Designing a minibinder for a Plectus sambesii CARD protein

A phenylalanine stands out from a helix of the target, a CARD domain-containing protein from Plectus sambesii, and side chains from two helices of a 67-residue minibinder gather around its ring. Leucines and valine extend this greasy surface, with charged residues at its edges. All structures here are computed, as is every verdict on whether binding rises, falls or holds.

Target sequence: MDELKQKAIKRHYANLVDCMNSLRVMDRLGHLLSLEEMDLIRKLQFTHQERTRELIAILLRKNEELRPFDCFIEALEDTDENHKTIAEAILKTYVCHLLVSSKCCKTFLTTAENMTMVLLSLRGAQERRFQMLEKLNTICKSLNSH

Starting binder: NNFSKKMKKRVEKQAREIFIQAIINGLKKIDPKAKGMSDEETKEYARELFGEELFDFFKEQAAQAVQ

The two are predicted to dock like this:
Amino acid sequence: MDELKQKAIKRHYANLVDCMNSLRVMDRLGHLLSLEEMDLIRKLQFTHQERTRELIAILLRKNEELRPFDCFIEALEDTDENHKTIAEAILKTYVCHLLVSSKCCKTFLTTAENMTMVLLSLRGAQERRFQMLEKLNTICKSLNSH
Amino acid sequence: NNFSKKMKKRVEKQAREIFIQAIINGLKKIDPKAKGMSDEETKEYARELFGEELFDFFKEQAAQAVQ
Repeated sequence: MDELKQKAIKRHYANLVDCMNSLRVMDRLGHLLSLEEMDLIRKLQFTHQERTRELIAILLRKNEELRPFDCFIEALEDTDENHKTIAEAILKTYVCHLLVSSKCCKTFLTTAENMTMVLLSLRGAQERRFQMLEKLNTICKSLNSH
Repeated sequence: NNFSKKMKKRVEKQAREIFIQAIINGLKKIDPKAKGMSDEETKEYARELFGEELFDFFKEQAAQAVQ
């Protein structure tokens, strides 16, 4: 699995171990998991938490070409509303990490007060919205060139 | 960036919402008119100030980041 996707899942590791129904989620992952992997998680000796930890470990080791993150998010969402809330939080964490990896997006997101001040200043100067967007695009291109 | 078409659209939507929240937070800090507003009221206020074109710009930036 891709590094940023792994990081997003690990950010929510405690919540997943506490709140995820690993057997119900796994039942929606049959196209991704081998029979051996599913049998391992179904062992009667495992606690709920042990099954969850094992399922997460298996998913993190899956080849990115199989889209294990997409499959996991969809499986969570299809399970119930509580799991859907967890899936949305994981996806939001991933998207935040993805945006911060872009210099333009990182600067804007970390200095939102400054960017808002620039936008209000352009508005106060009665700049047309088209001209304001051209100035923002120029600023973003300058940031990305560094 | 190996996503299904469905997931790619969700990532782009989430990215756009993150940018909008940053503007909301910025407006609440620096514009006295926004200080007492809810997030939804502040979003509509931002739409009036900056127009829909700003939100379309964030959609384009989110799409570039996903590539």

That phenylalanine is the target's Phe108. Each variant is made from the best design so far and compared with it, and substitutions always refer to the binder.

The first variant combines I23L and F50L, and is expected to reduce affinity. Binder Ile23, in helix 1, rests on target Phe108, whereas leucine finds no steady partner. Binder Phe50, in helix 2, reaches target Leu119, Leu120 and Met132, but leucine keeps only Met132. The binder also shifts. Lost hydrophobic contact is a plausible cause, though either substitution could be responsible.

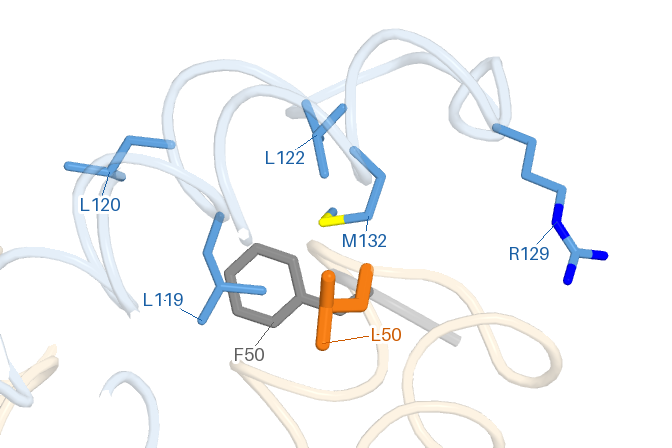
F50L beside target Leu119, Leu120 and Met132, with the old side chain gray, the new one orange and target residues blue. These views use one predicted model apiece and draw its polar contacts as dashes; the text goes by what most predictions agree on, which may be fewer bonds.

With I18L, predicted binding is unchanged. Leucine at this helix 1 position still meets target Val95, Cys96 and Leu99, giving up only Leu109. An equally large, equally greasy side chain seems to serve, and the starting design stays.

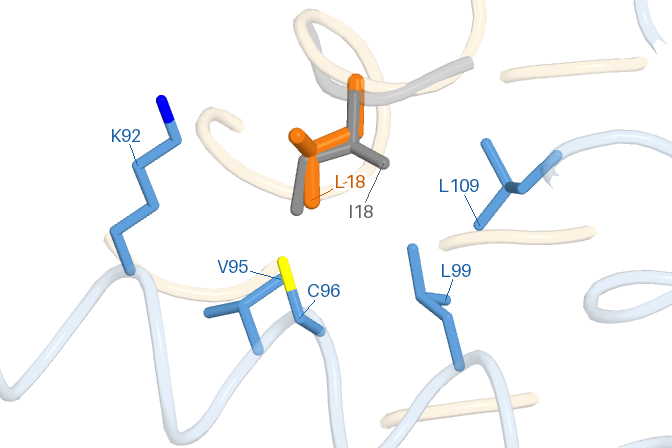
I18L among target Val95, Cys96, Leu99 and Leu109.

M7V with E53L sends computed binding sharply down. In the starting design, Met7 of helix 1 lies against target Asp70, Ile73 and Leu91, and Glu53 of helix 3 against target Arg129 and Leu133. Valine may be too short to replace methionine, but the variant cannot be placed reliably, and the two effects cannot be separated.

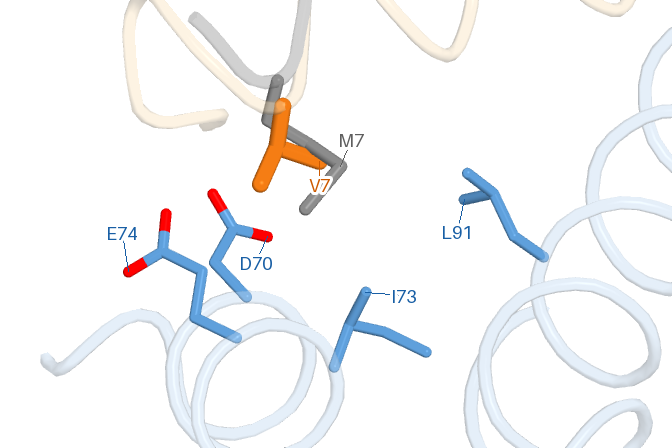
M7V near target Asp70, Ile73 and Leu91.

A15K is expected to hurt badly. The binder's small Ala15 faces target Leu99 from helix 1, and with lysine there, no trustworthy complex emerges. A long, charged side chain probably has neither room nor a partner on this nonpolar patch.

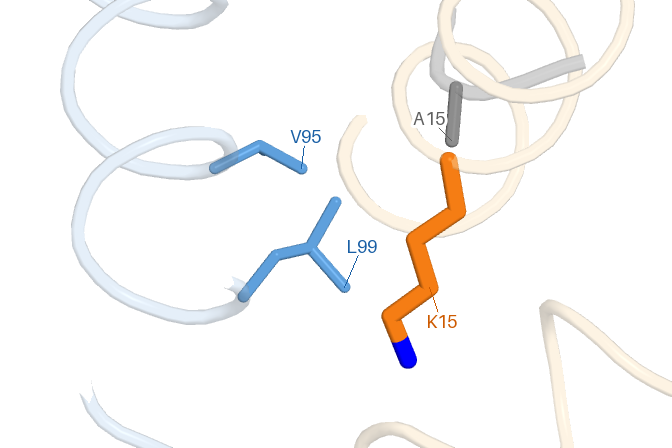
A15K beside target Val95 and Leu99.

Pairing M7I with K29Y makes the design much less likely to bind, by the model. It replaces both the methionine that touches target Ile73 and Leu91 and the helix 1 lysine next to target Glu113. The binder's position becomes uncertain. Both variants that put a branched residue at position 7 fare poorly, but each carries a second substitution, so this is only a suspicion.

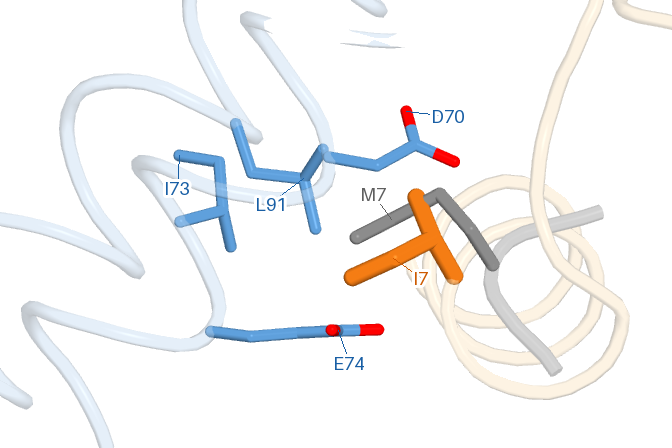
M7I near target Asp70, Ile73 and Leu91.

N2Y leaves computed binding about where it was. Asn2, in the binder's opening loop, hydrogen bonds with target Lys5, Glu64 and Arg67. Tyrosine loses Arg67 but makes backbone hydrogen bonds to Lys5 and Glu64 and leans against Glu65. The trade looks even, and it is not adopted.

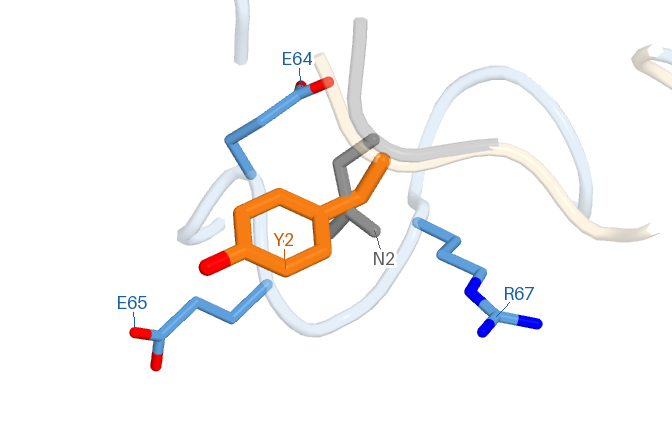
N2Y with target Glu64, Glu65 and Arg67.

Predicted binding is reduced by F19Y. Binder Phe19, in helix 1, nestles among target Leu99, Cys105, Phe108 and Leu109, and tyrosine holds only the last two. The added hydroxyl may make the ring too long or too polar for this spot.

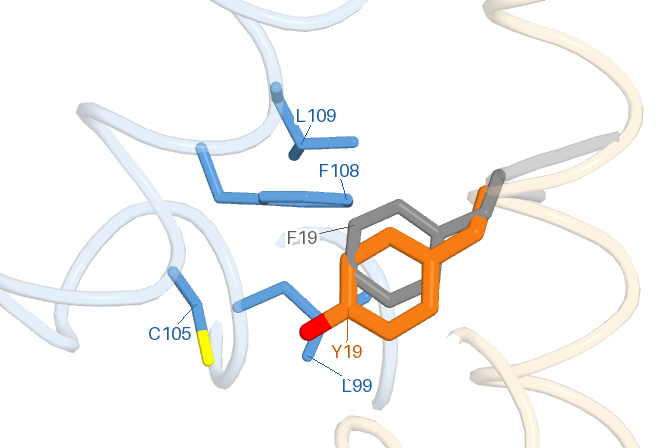
F19Y among target Leu99, Cys105, Phe108 and Leu109.

E53K is expected to have little effect on affinity. The binder's glutamate touches target Arg129 and Leu133, while lysine settles on nothing. Tolerance of a charge reversal suggests that this position contributes little. The starting design remains the best so far.

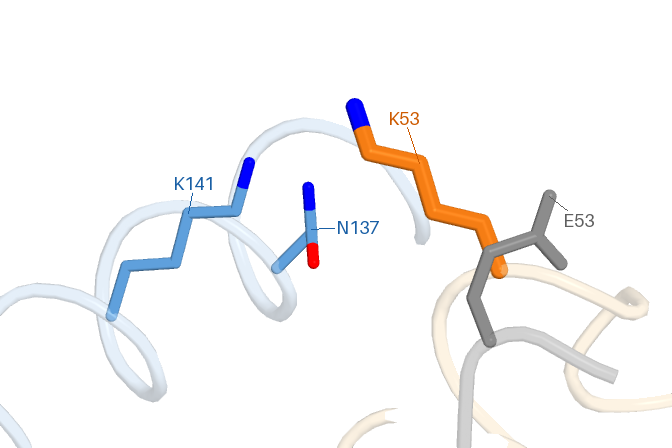
E53K near target Asn137 and Lys141, with the old binder laid onto the new pose.

Q14I is expected to enhance affinity. Binder Gln14, in helix 1, lies over target Leu91 and Val95, and isoleucine keeps both while adding Lys92. Replacing a polar amide with hydrocarbon likely suits these neighbors, since even lysine has a greasy stem. This variant becomes the best design so far.

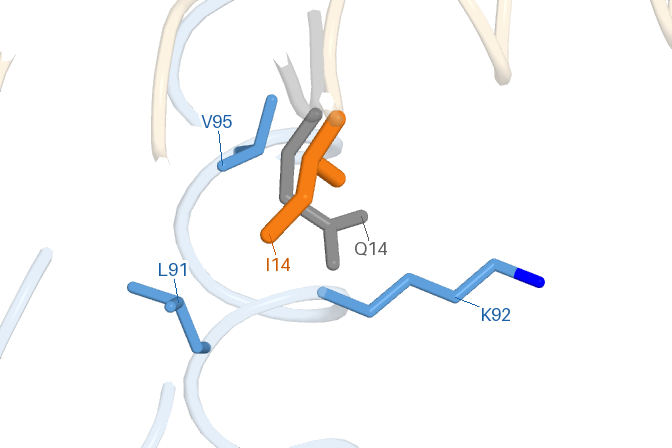
Q14I with target Leu91, Lys92 and Val95.

After K29E, predicted binding holds roughly steady. Binder Lys29 forms a salt bridge with target Glu113, which glutamate cannot do. The binder shifts, and the new side chain only grazes target Ile139. The contacts do not explain why this costs so little, and Lys29 is retained.

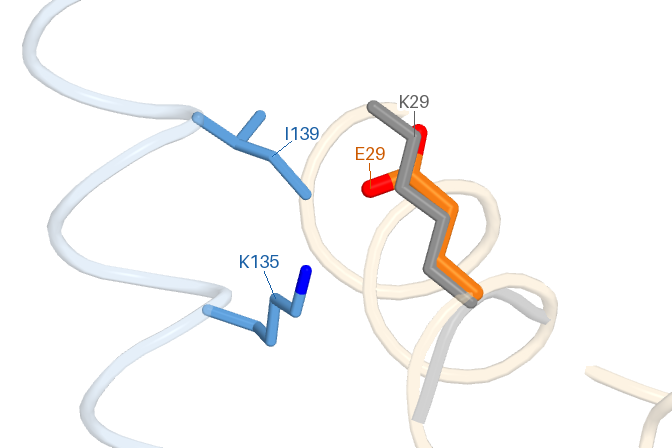
K29E near target Lys135 and Ile139, with the old binder laid onto the new pose.

R10L together with F50V is expected to reduce affinity greatly. Binder Arg10, in helix 1, gives up its salt bridge with target Glu77 for a leucine contact with Leu91. At position 50, valine trades target Leu120 for Met115 while keeping Leu119, and the whole binder moves. The lost charge pair, the lost ring or both could matter.

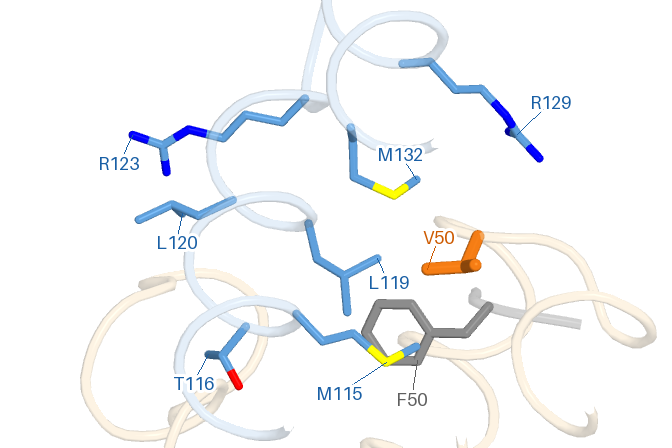
F50V near target Met115, Leu119 and Leu120.

Computed binding drops steeply with S4Y and A15Y. Ser4, in the binder's opening loop, makes a backbone hydrogen bond to target Asp70, and Ala15 sits against target Leu99. No dependable arrangement is found for the two tyrosines. Crowding at position 15 would fit the lysine result too, although S4Y may contribute.

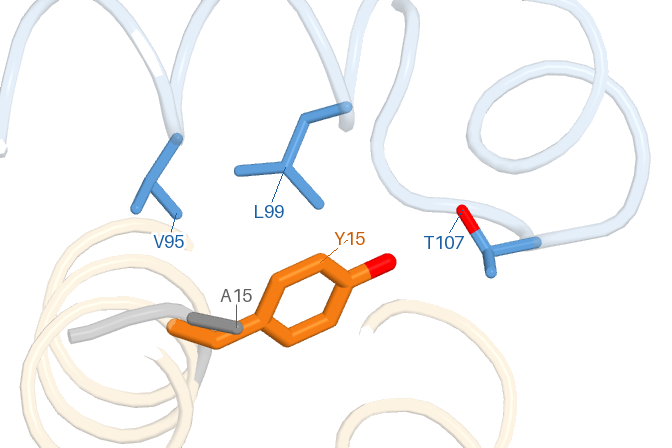
A15Y beside target Val95 and Leu99.

The variant with F3Y and F58D is less likely to bind, by the model. In the opening loop, Tyr3 keeps the phenylalanine's contacts with target Lys5 and Tyr94 and adds a hydrogen bond to Tyr94, but loses a backbone bond to Arg67. In helix 3, Phe58 rests against target Phe108, which aspartate hardly reaches. Swapping that ring for a charge is the likelier cause, though this pair cannot prove it.

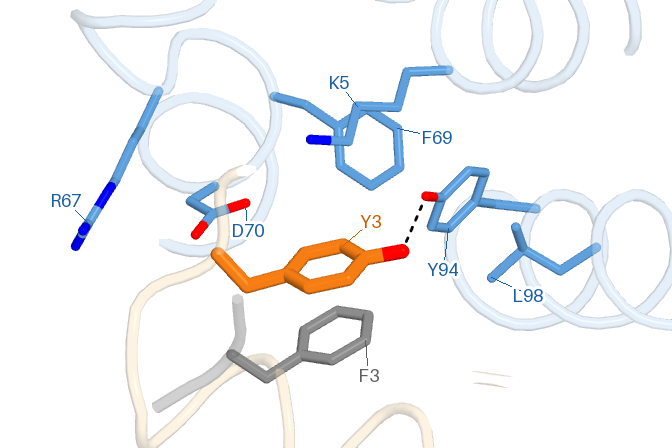
F3Y with target Lys5, Arg67 and Tyr94.

A22M makes no clear difference to predicted binding. The alanine in helix 1 only brushes target Phe108, Leu109 and Ala112, and methionine engages them properly. Meanwhile, binder Ile18 and Phe19 lose hold of Leu109, which may cancel the gain. The substitution is left behind.

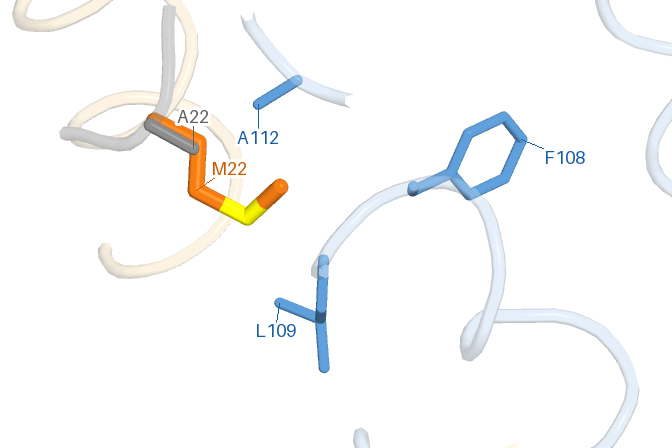
A22M facing target Phe108, Leu109 and Ala112.

With F19L, computed binding goes up. Of the phenylalanine's partners on the target, Leu99, Cys105, Phe108 and Leu109, leucine keeps only Cys105, so local contacts do not explain the gain. Binder Phe57 now reaches Phe108, however. Perhaps a smaller nonpolar residue lets the helices settle better, which would also fit the tyrosine result. F19L joins Q14I in the best design so far.

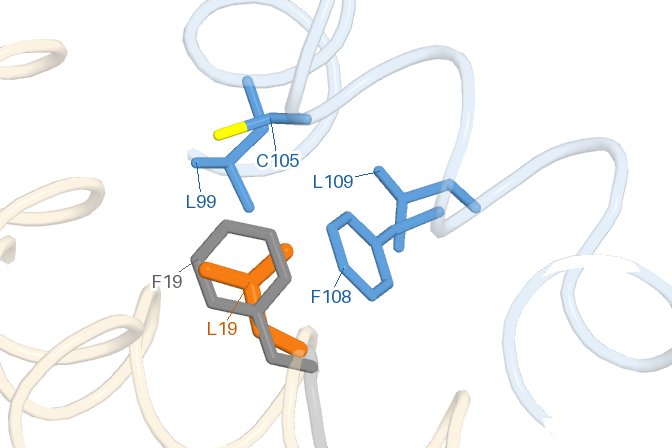
F19L among target Leu99, Cys105, Phe108 and Leu109.

F58K cuts predicted binding severely. The binder's ring lies against target Phe108, whereas lysine makes no lasting contact with the target. This time the substitution stands alone, and together with the aspartate variant it suggests that a charge of either sign is a poor replacement for the ring.

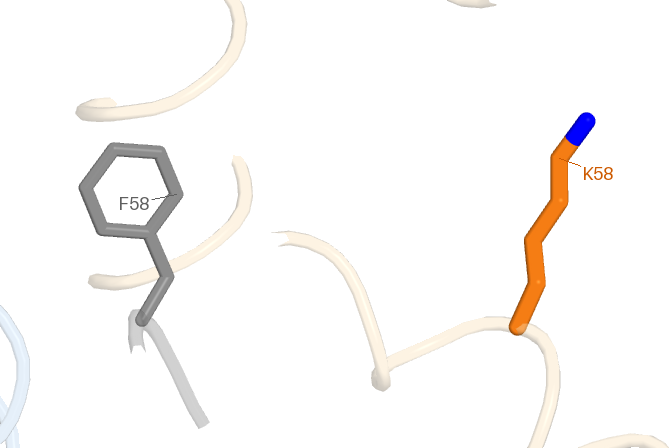
F58K, with the old binder laid onto the new pose and no target residue close enough to draw.

Combining F3L and A65L is expected to help. Binder Phe3 touches target Lys5, Asp70 and Tyr94, and leucine retains only Tyr94. In helix 3, Ala65 scarcely reaches target Leu98 and Leu99, while leucine sits firmly against both. Extra hydrophobic contact there is an appealing explanation, but neither substitution is tested alone. Both are kept.

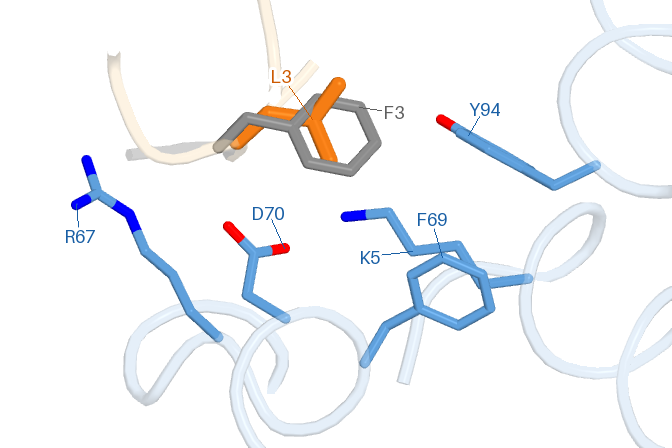
F3L near target Lys5, Asp70 and Tyr94.

This last variant is the best overall. It carries F3L, Q14I, F19L and A65L, its modelled interface is confident, and its predicted binding is much improved over the start.

Final binder: NNLSKKMKKRVEKIAREILIQAIINGLKKIDPKAKGMSDEETKEYARELFGEELFDFFKEQAAQLVQ

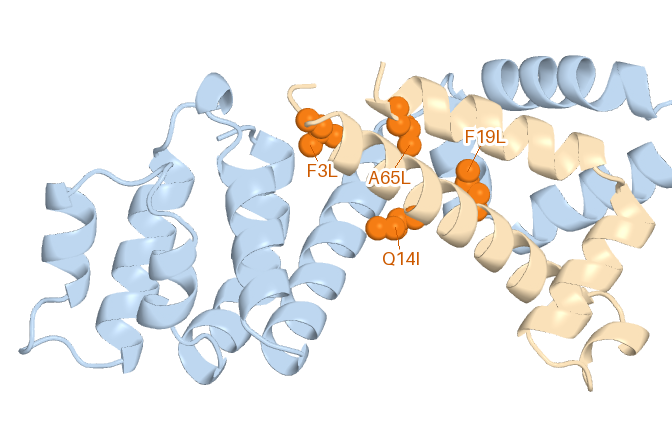
The final complex, with the target pale blue, the binder pale orange and side chains that differ from the start as orange spheres.

The predictions favor a binder that covers this target's hydrophobic surface with well-sized nonpolar side chains. Along helix 1, that means isoleucine at 14 over target Leu91 and Val95, a small residue at 15 against Leu99, isoleucine or leucine at 18, and leucine over an aromatic ring at 19. On helix 3, they favor keeping Phe58 against target Phe108. The binder's Leu3 and Leu65, meeting target Tyr94 and the Leu98 and Leu99 patch respectively, are supported only as a pair.

Binder Met7, Ile23, Phe50 and the Arg10 salt bridge to target Glu77 look worth preserving, although each was changed only alongside another residue. Positions 2, 22, 29 and 53 each accept a quite different side chain with little predicted effect. What the predictions most clearly discourage is a long, charged side chain at 15, tyrosine at 19, and a charge in place of the ring at 58.